The target is the bacterial transcription antitermination protein NusB, from Alphaproteobacteria: MSAPLPTSRRAAARLAAVQALYQLSEGAHEAREVIDQFVSVRTTEAGEGGMRPDADRGFFGELVEGSDSHRAELQPILEVALAGRTWDRVDRLVKAILLAAAYELRFRPDVPARVAINEYVEIAHDFFDQGEPGFINSVLDRVARTTRAAEFGP

The starting binder is an 82-residue miniprotein: DIYEALLEIVEEFKKNGGSFKDALRVLREKVKEYRRRHHHHHRRKSRRKLEFLLNFINFFLLSHDFDFEDIEKFLERFKRSE

Structure prediction before any mutation:
């Protein structure tokens, strides 16, 4: 039984989007420039890194552009969910994960909240040892209860 | 391990006044070589880390805003994996 292609394609897109958002935080470039760089590089450098060829490019672009353009809305939601931690002191890769996930939770109701949370927690497990994935899970659970109240009990 | 080897390469380029971009190209080739030689032992988590590392090296190659300190900080994050 092969894995569902849309799920695999979306997982690849989420990973690429987290990386693109991290790159935006490292430099003074526009989201469109970074998106174009990811799309362009993959076609000439197979196996050299870049975005996986099986990634959902539309979803990738939406996650990056949407997270960036809606930052003014998403960051306050995340700040409340941080429960006393300051946004500026959050690890840069953690910020990228949280921004992409918050966008998806807020603007993609076709994806169940727990599914979206789990996808980004899985990404965190690839890069962090112990505390960060649990922290991300807790923050995103709070974001989801704010943005997706109907999926959660009273 | 691979991250220590990569950091040693960075240090060698710094000592010799070498190019940051050339250092990145050497790092990229070393990661690709490591991936090929150890594909039998790579678990899913390890493969994803190597893929992400290659993506960051490519990002540093395409940007003008980074230097040796940036790649060192990035590599130190992943060297501490268990």
């Amino acid at each position: 039984m092969s894995a569902p292609l849309p799920t695999s394609r979306r997982a690849a897109a989420r990973l690429a989007a987290v990386q693109a958002l991290y790159q935006l935080s490292e430099g003074a470039h526009e989201a469109r420039e970074v998106i174009d760089q990811f799309v362009s590089v993959r076609t000439t450098e197979a196996g050299e890194g870049g975005m996986r060829p099986d990634a959902d490019r539309g979803f990738f672009g939406e996650l990056v552009e949407g997270s960036d353009s809606h930052r003014a809305e998403l960051q306050p939601i995340l700040e409340v969910a941080l429960a006393g931690r300051t946004w500026d002191r959050v690890d840069r890769l953690v910020k990228a994960i949280l921004l992409a996930a918050a966008y998806e939770l807020r603007f993609r109701p076709d994806v169940p909240a727990r599914v979206a949370i789990n996808e980004y927690v899985e990404i965190a497990h690839d890069f962090f040892d112990q505390g960060e994935p649990g922290f991300i899970n807790s923050v995103l659970d709070r974001v989801a209860r704010t943005t997706r109240a109907a999926e959660f009990g009273p | 391990d691979i991250y220590e080897a990569l950091l040693e390469i960075v240090e060698e380029f710094k000592k010799n006044g070498g190019s940051f971009k050339d250092a990145l190209r050497v790092l990229r080739e070393k990661v690709k070589e490591y991936r090929r030689r150890h594909h039998h032992h790579h678990r899913r988590k390890s493969r994803r880390k190597l893929e992400f590392l290659l993506n960051f090296i490519n990002f540093f190659l395409l940007s003008h805003d980074f230097d040796f300190e940036d790649i060192e900080k990035f590599l130190e994050r992943f060297k501490r994996s268990e």

The site on NusB mixes hydrophobic residues (Leu15, Tyr22, Phe38, Val41, Leu93, Phe127) with polar ones (Gln19, Gln23, Gln37) and charges (Asp91, Arg92, Asp126), and includes a loop spanning Glu48 to Gly50. All structures and binding changes here are computed by a model, not measured. Each variant edits the template, meaning the best design so far. The first template is the starting binder, which the model cannot place reliably on NusB.

## Arg28Lys

What does Arg28Lys, in the binder's second helix, do? Computed binding stays about level, so the template stands. The edit preserves the positive charge, and neither design docks clearly enough to compare contacts.

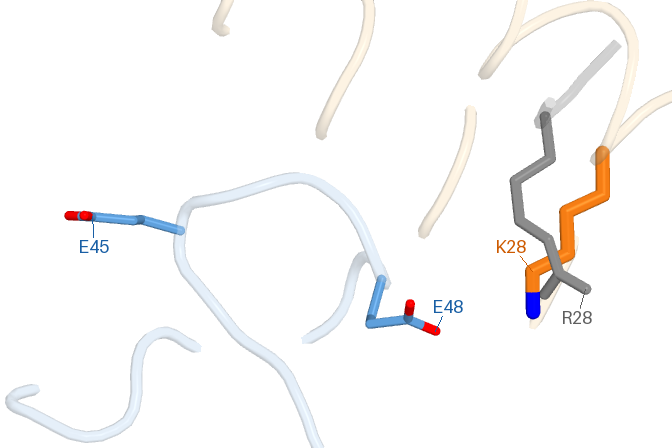
Arg28Lys, with the old side chain gray, the new one orange, and target residues Glu45 and Glu48 blue. These views use one predicted model apiece and draw its polar contacts as dashes; the discussion ignores those that don't recur across predictions.

## Leu54Tyr

How does Leu54Tyr fare in the binder's third helix? The prediction is essentially unchanged, and leucine stays. With either the aliphatic or the aromatic side chain, the binder's placement remains uncertain.

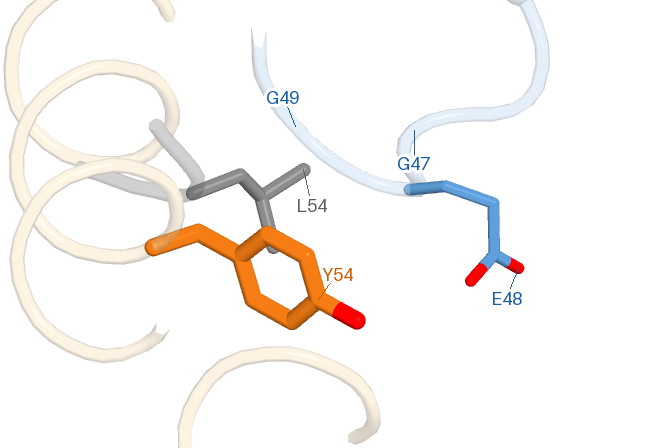
Leu54Tyr beside target Gly47, Glu48 and Gly49.

## Arg35Met and Phe52Leu

What about Arg35Met in the second helix together with Phe52Leu in the third? The pair is expected to enhance affinity and becomes the template. A defined interface appears, with binder Leu52 resting against target Leu15, Asp126 and Phe127, a largely hydrophobic patch that plausibly suits leucine. Binder Met35 makes no consistent contact, though this variant alone cannot divide the credit.

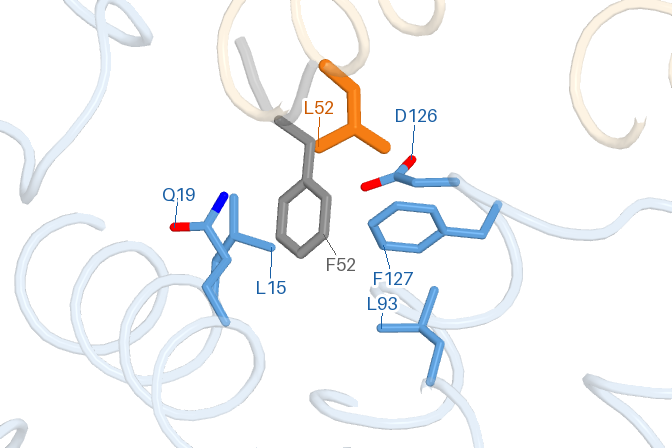
Phe52Leu among target Leu15, Gln19, Leu93, Asp126 and Phe127.

## Asn58Lys

Does Asn58Lys, further along the third helix, make a difference? Computed binding goes down. The binder's asparagine lies against target Glu48 and Gly49 and hydrogen-bonds to the Glu48 backbone, whereas lysine only grazes them, perhaps being too long to fit as closely. The binder shifts: its Arg28 gains a salt bridge to target Glu48, but its Phe59 leaves target Gln19 and Tyr22.

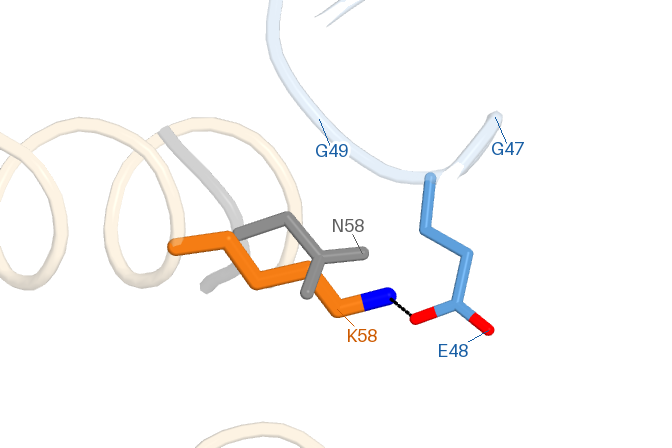
Asn58Lys next to target Gly47, Glu48 and Gly49.

## Phe78His

What happens with Phe78His in the fourth helix? It comes out behind in the prediction. Both rings touch target Phe127, but the more polar histidine is probably a poorer partner for it. Elsewhere, binder Asp70 loses its hydrogen bond to target Tyr22, while binder Ser63 gains one to target Gln23.

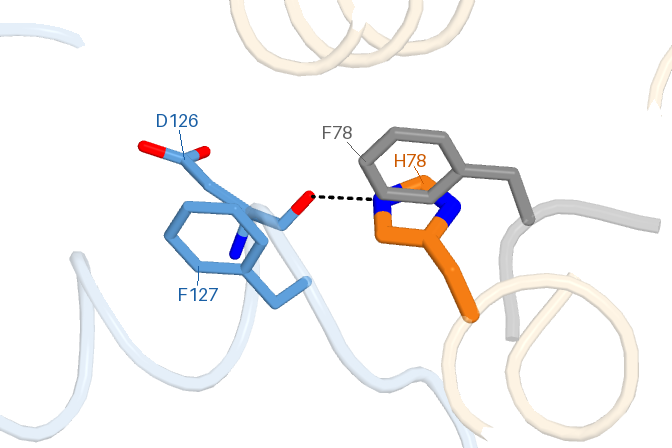
Phe78His with target Asp126 and Phe127.

## Phe74Leu

And Phe74Leu, one turn earlier? The prediction is about even, so the template keeps phenylalanine. That ring contacts target Leu93 and Phe127, while the leucine variant docks differently and gives the new side chain no lasting partner. The contacts do not explain the tie.

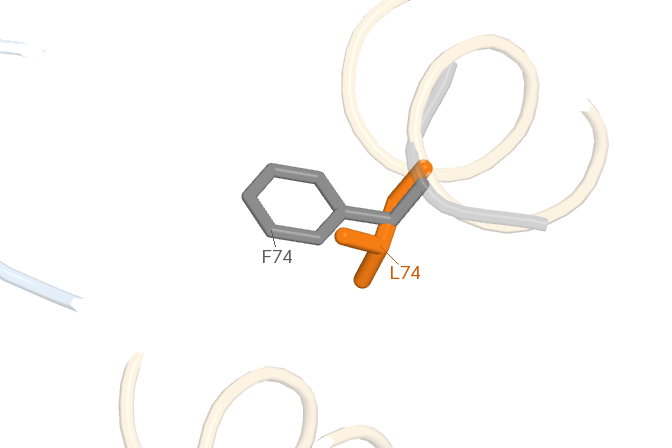
Phe74Leu, with the old binder overlaid on the new pose and no target residue near enough to draw.

## Phe56Tyr and Phe74Tyr

What if Phe56Tyr and Phe74Tyr add a hydroxyl each to the third and fourth helices? The result is a large predicted loss. In the template, binder Phe56 meets target Gln19 and Phe127, and binder Phe74 meets target Leu93 and Phe127. The variant cannot be placed reliably. Burying polar hydroxyls here may be costly, but either edit or both could be responsible.

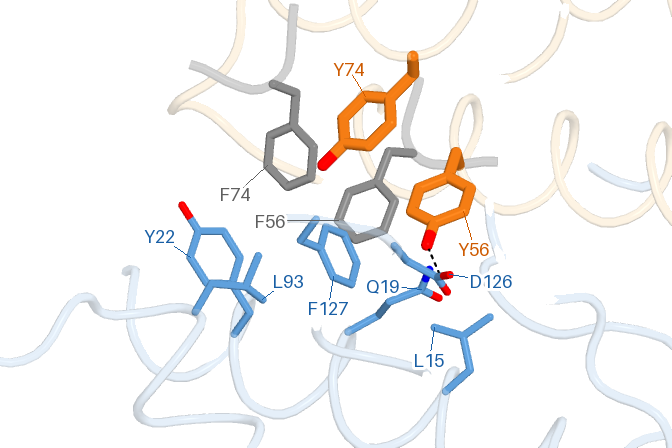
Phe56Tyr and Phe74Tyr with target Leu15, Gln19, Tyr22, Leu93, Asp126 and Phe127.

## Leu52Phe

What does Leu52Phe do while binder Met35 stays in place? It is expected to reduce affinity, which isolates a contribution from the leucine. Phenylalanine trades target Leu15 and Asp126 for Gln19 and Leu93, keeping Phe127 and forming a backbone hydrogen bond to Gln19. Its bulk seems to displace the binder, whose Phe56 comes off target Phe127.

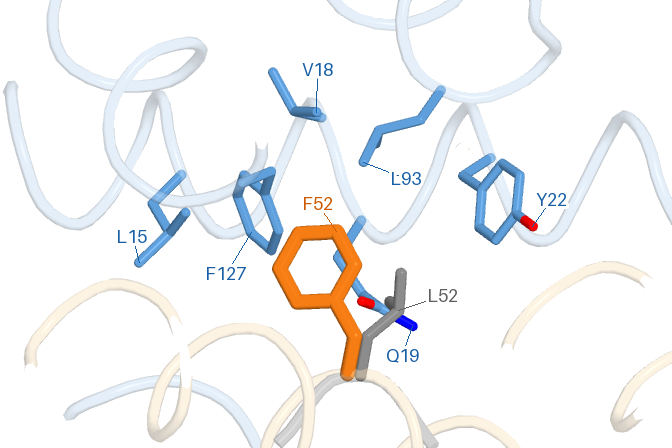
Leu52Phe, with the old binder overlaid on the new pose, near target Leu15, Gln19, Leu93 and Phe127.

## Ser81Asn

Does Ser81Asn, at the end of the fourth helix, matter? Computed binding hardly moves, and serine stays. Both small polar side chains lie against target Asp129 and appear interchangeable.

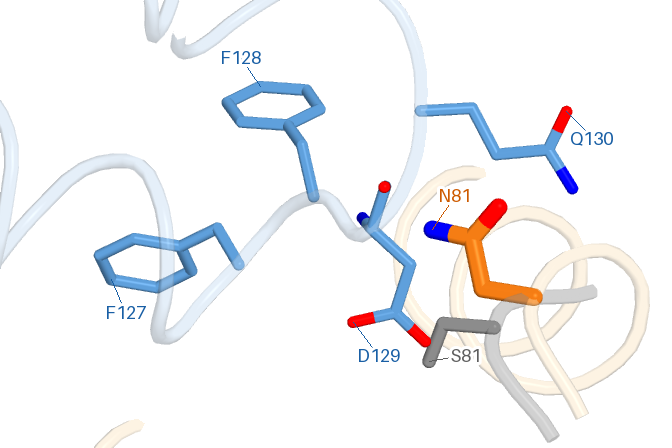
Ser81Asn alongside target Phe127, Phe128, Asp129 and Gln130.

## Asp65Trp

How does the loop between the third and fourth helices take Asp65Trp? Computed binding goes down sharply. The aspartate hydrogen-bonds to target Gln23 and His29, and with tryptophan the model finds no dependable arrangement. A bulky indole probably cannot replace a compact hydrogen-bond acceptor here.

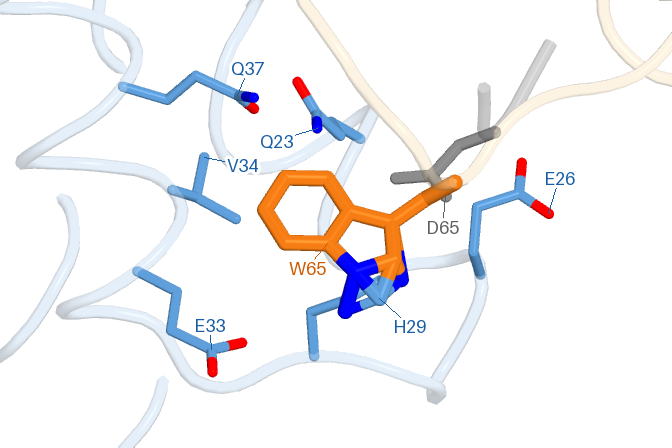
Asp65Trp near target Gln23, Glu26, His29 and Gln37.

## Asn58Met and Arg80Thr

What comes of combining Asn58Met with Arg80Thr in the fourth helix? The pair brings a predicted loss, and the docking becomes uncertain. Methionine's side chain cannot donate asparagine's hydrogen bond to the target Glu48 backbone, while binder Arg80 has no regular contact to lose. That points toward position 58, although neither edit is tested alone.

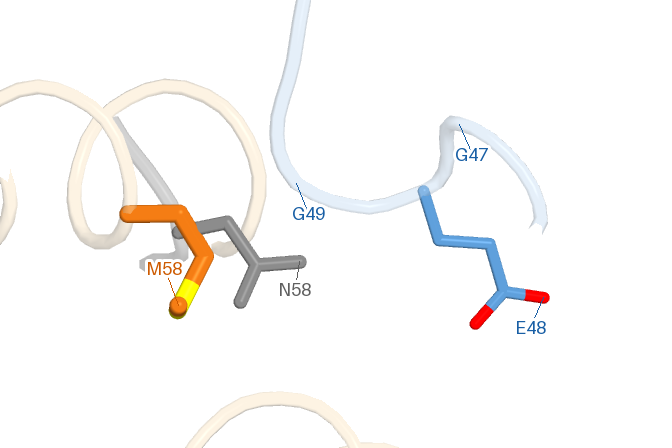
Asn58Met beside target Gly47, Glu48 and Gly49.

## Arg77Asn

Where does Arg77Asn, also in the fourth helix, land? It comes out behind in the prediction, without a well-defined placement. The arginine forms a salt bridge with target Asp91 and leans on target Phe128. Short, neutral asparagine lacks the charge and probably the reach.

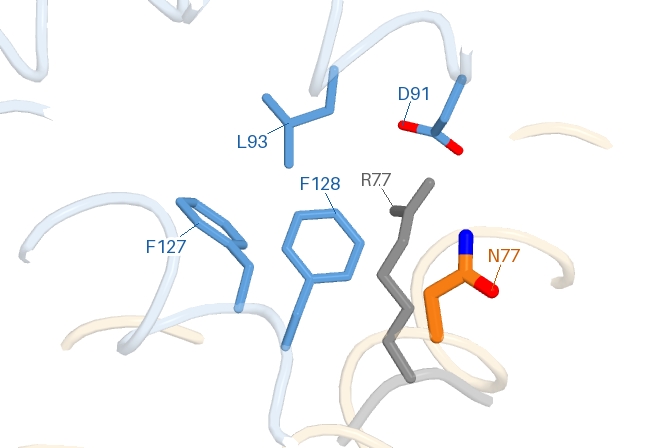
Arg77Asn overlaid on the earlier pose, with target Asp91, Leu93, Phe127 and Phe128.

## Arg48Met

What is the effect of Arg48Met in the binder's third helix? It is expected to reduce affinity greatly. The arginine lies along target Asp126 and pairs with its charge, while the variant has no settled position. Methionine is also long and flexible, so the missing salt bridge is the likely cause.

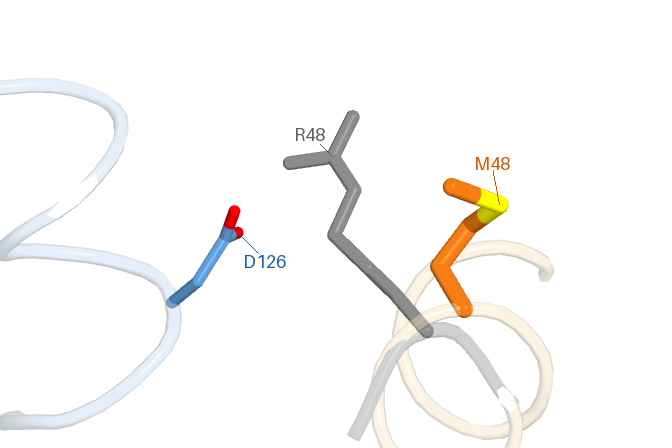
Arg48Met overlaid on the earlier pose, with target Asp126.

## Phe56Met

How does Phe56Met, exchanging a ring for a flexible chain, turn out? Computed binding goes up, and the edit joins the template. Both side chains contact target Gln19 and Phe127, so the partners alone do not explain it. Methionine may simply mould itself better to that surface.

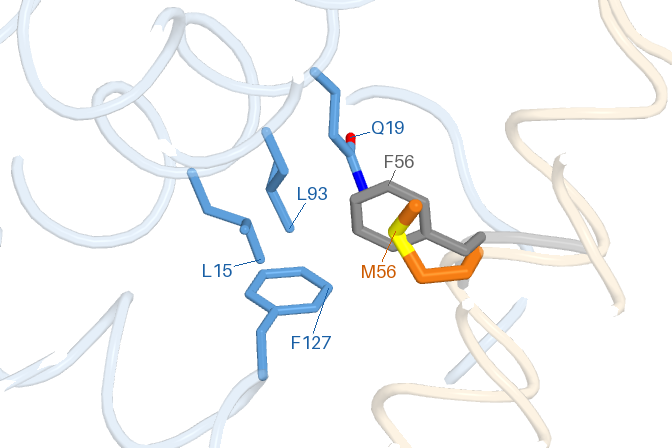
Phe56Met among target Leu15, Gln19, Leu93 and Phe127.

## Leu52Phe beside Met56

What does Leu52Phe do with binder Met56 one turn away? It is again a predicted loss. Leucine here touches target Asp126 and Phe127, while phenylalanine spreads over Gln19, Tyr22, Leu93 and Phe127. The binder shifts and its Met56 loses both partners, so the ring seems to gain contacts at its neighbour's expense.

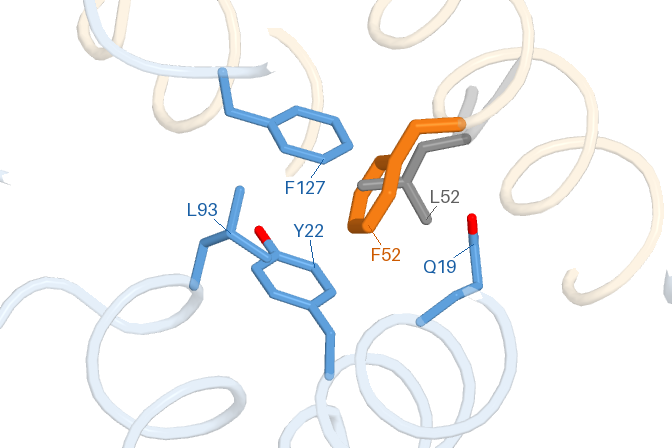
Leu52Phe, with the old binder overlaid on the new pose, near target Gln19, Tyr22, Leu93 and Phe127.

## Leu62Met

What about Leu62Met, late in the third helix? It comes out ahead in the prediction and is carried forward. Leucine touches target Gln37 and Val41, and methionine adds Phe38 and Gly50. The longer chain appears to fill this partly hydrophobic spot more fully, although binder Asn55 loses contact with target Gly49.

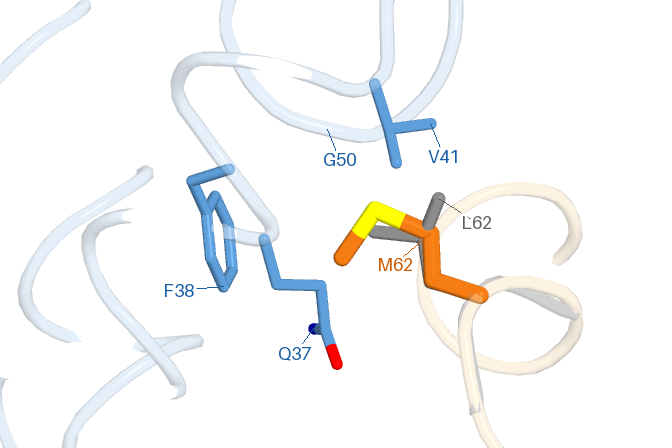
Leu62Met with target Gln37, Phe38, Val41 and Gly50.

## Asp70Ser

How does the fourth helix respond to Asp70Ser? The variant falls far behind in the prediction. The aspartate hydrogen-bonds to target Tyr22 and forms a salt bridge with target Arg92. Serine holds neither and the binder docks differently, suggesting that the carboxylate helps set its orientation.

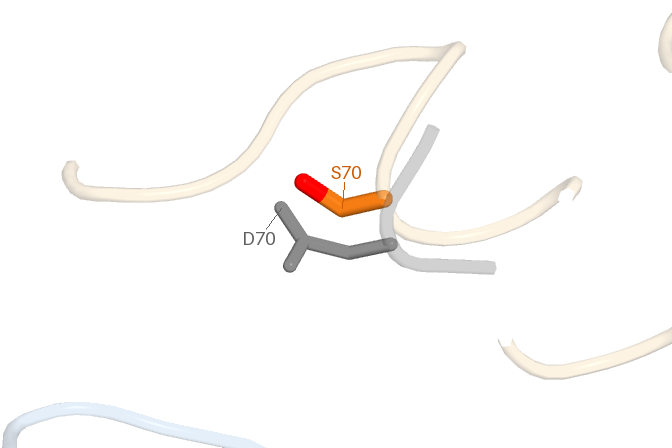
Asp70Ser, with the old binder overlaid on the new pose and no target residue within drawing range.

## Phe74Leu with Met56 and Met62

What does Phe74Leu do now that the template carries Met56 and Met62? It yields a predicted gain and is kept. Leucine gives up target Leu93 but retains Phe127. Binder Asp65 now nestles against target Gln23 and binder Asp70 against target Tyr22, while binder Met62 leaves target Gly50. The smaller side chain may let nearby residues settle closer, but the earlier tie suggests that this depends on the surrounding edits.

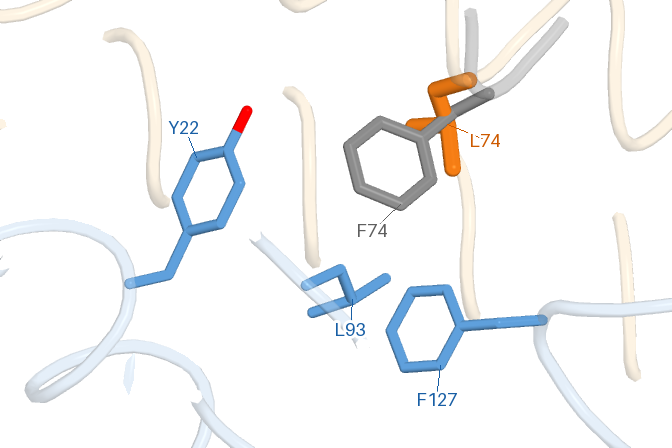
Phe74Leu with target Tyr22, Leu93 and Phe127.

## What NusB wants from a binder

The best design combines Arg35Met, Phe52Leu, Phe56Met, Leu62Met and Phe74Leu, and is far ahead of the start in the prediction: DIYEALLEIVEEFKKNGGSFKDALRVLREKVKEYMRRHHHHHRRKSRRKLELLLNMINFFLMSHDFDFEDIEKLLERFKRSE

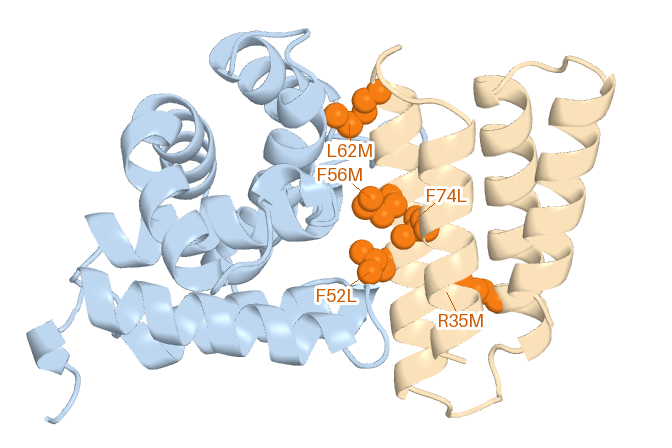
The final complex, with NusB pale blue, the binder pale orange, and side chains that differ from the start as orange spheres.

The predictions favor a hydrophobic face built from the binder's third and fourth helices. Binder Leu52, Met56, Leu74 and Phe78 surround target Phe127, and binder Met62 reaches target Phe38 and Val41. Non-aromatic side chains are preferred to phenylalanine at 52, 56 and, in the final context, 74, while 78 prefers phenylalanine to histidine. Binder Phe59 and Phe66 cover target Tyr22 and Gln23, though no edit tests them.

Around that core, the predictions favor matched polar partners: binder Arg48 and Arg77 for target Asp126 and Asp91, binder Asp70 for target Arg92 and Tyr22, binder Asp65 for target Gln23 and His29, and a short amide at binder position 58 against the target's Glu48 loop. They argue against removing those charges, lengthening the side chain at 58, crowding 52 with a ring, or placing tyrosines at 56 and 74 together.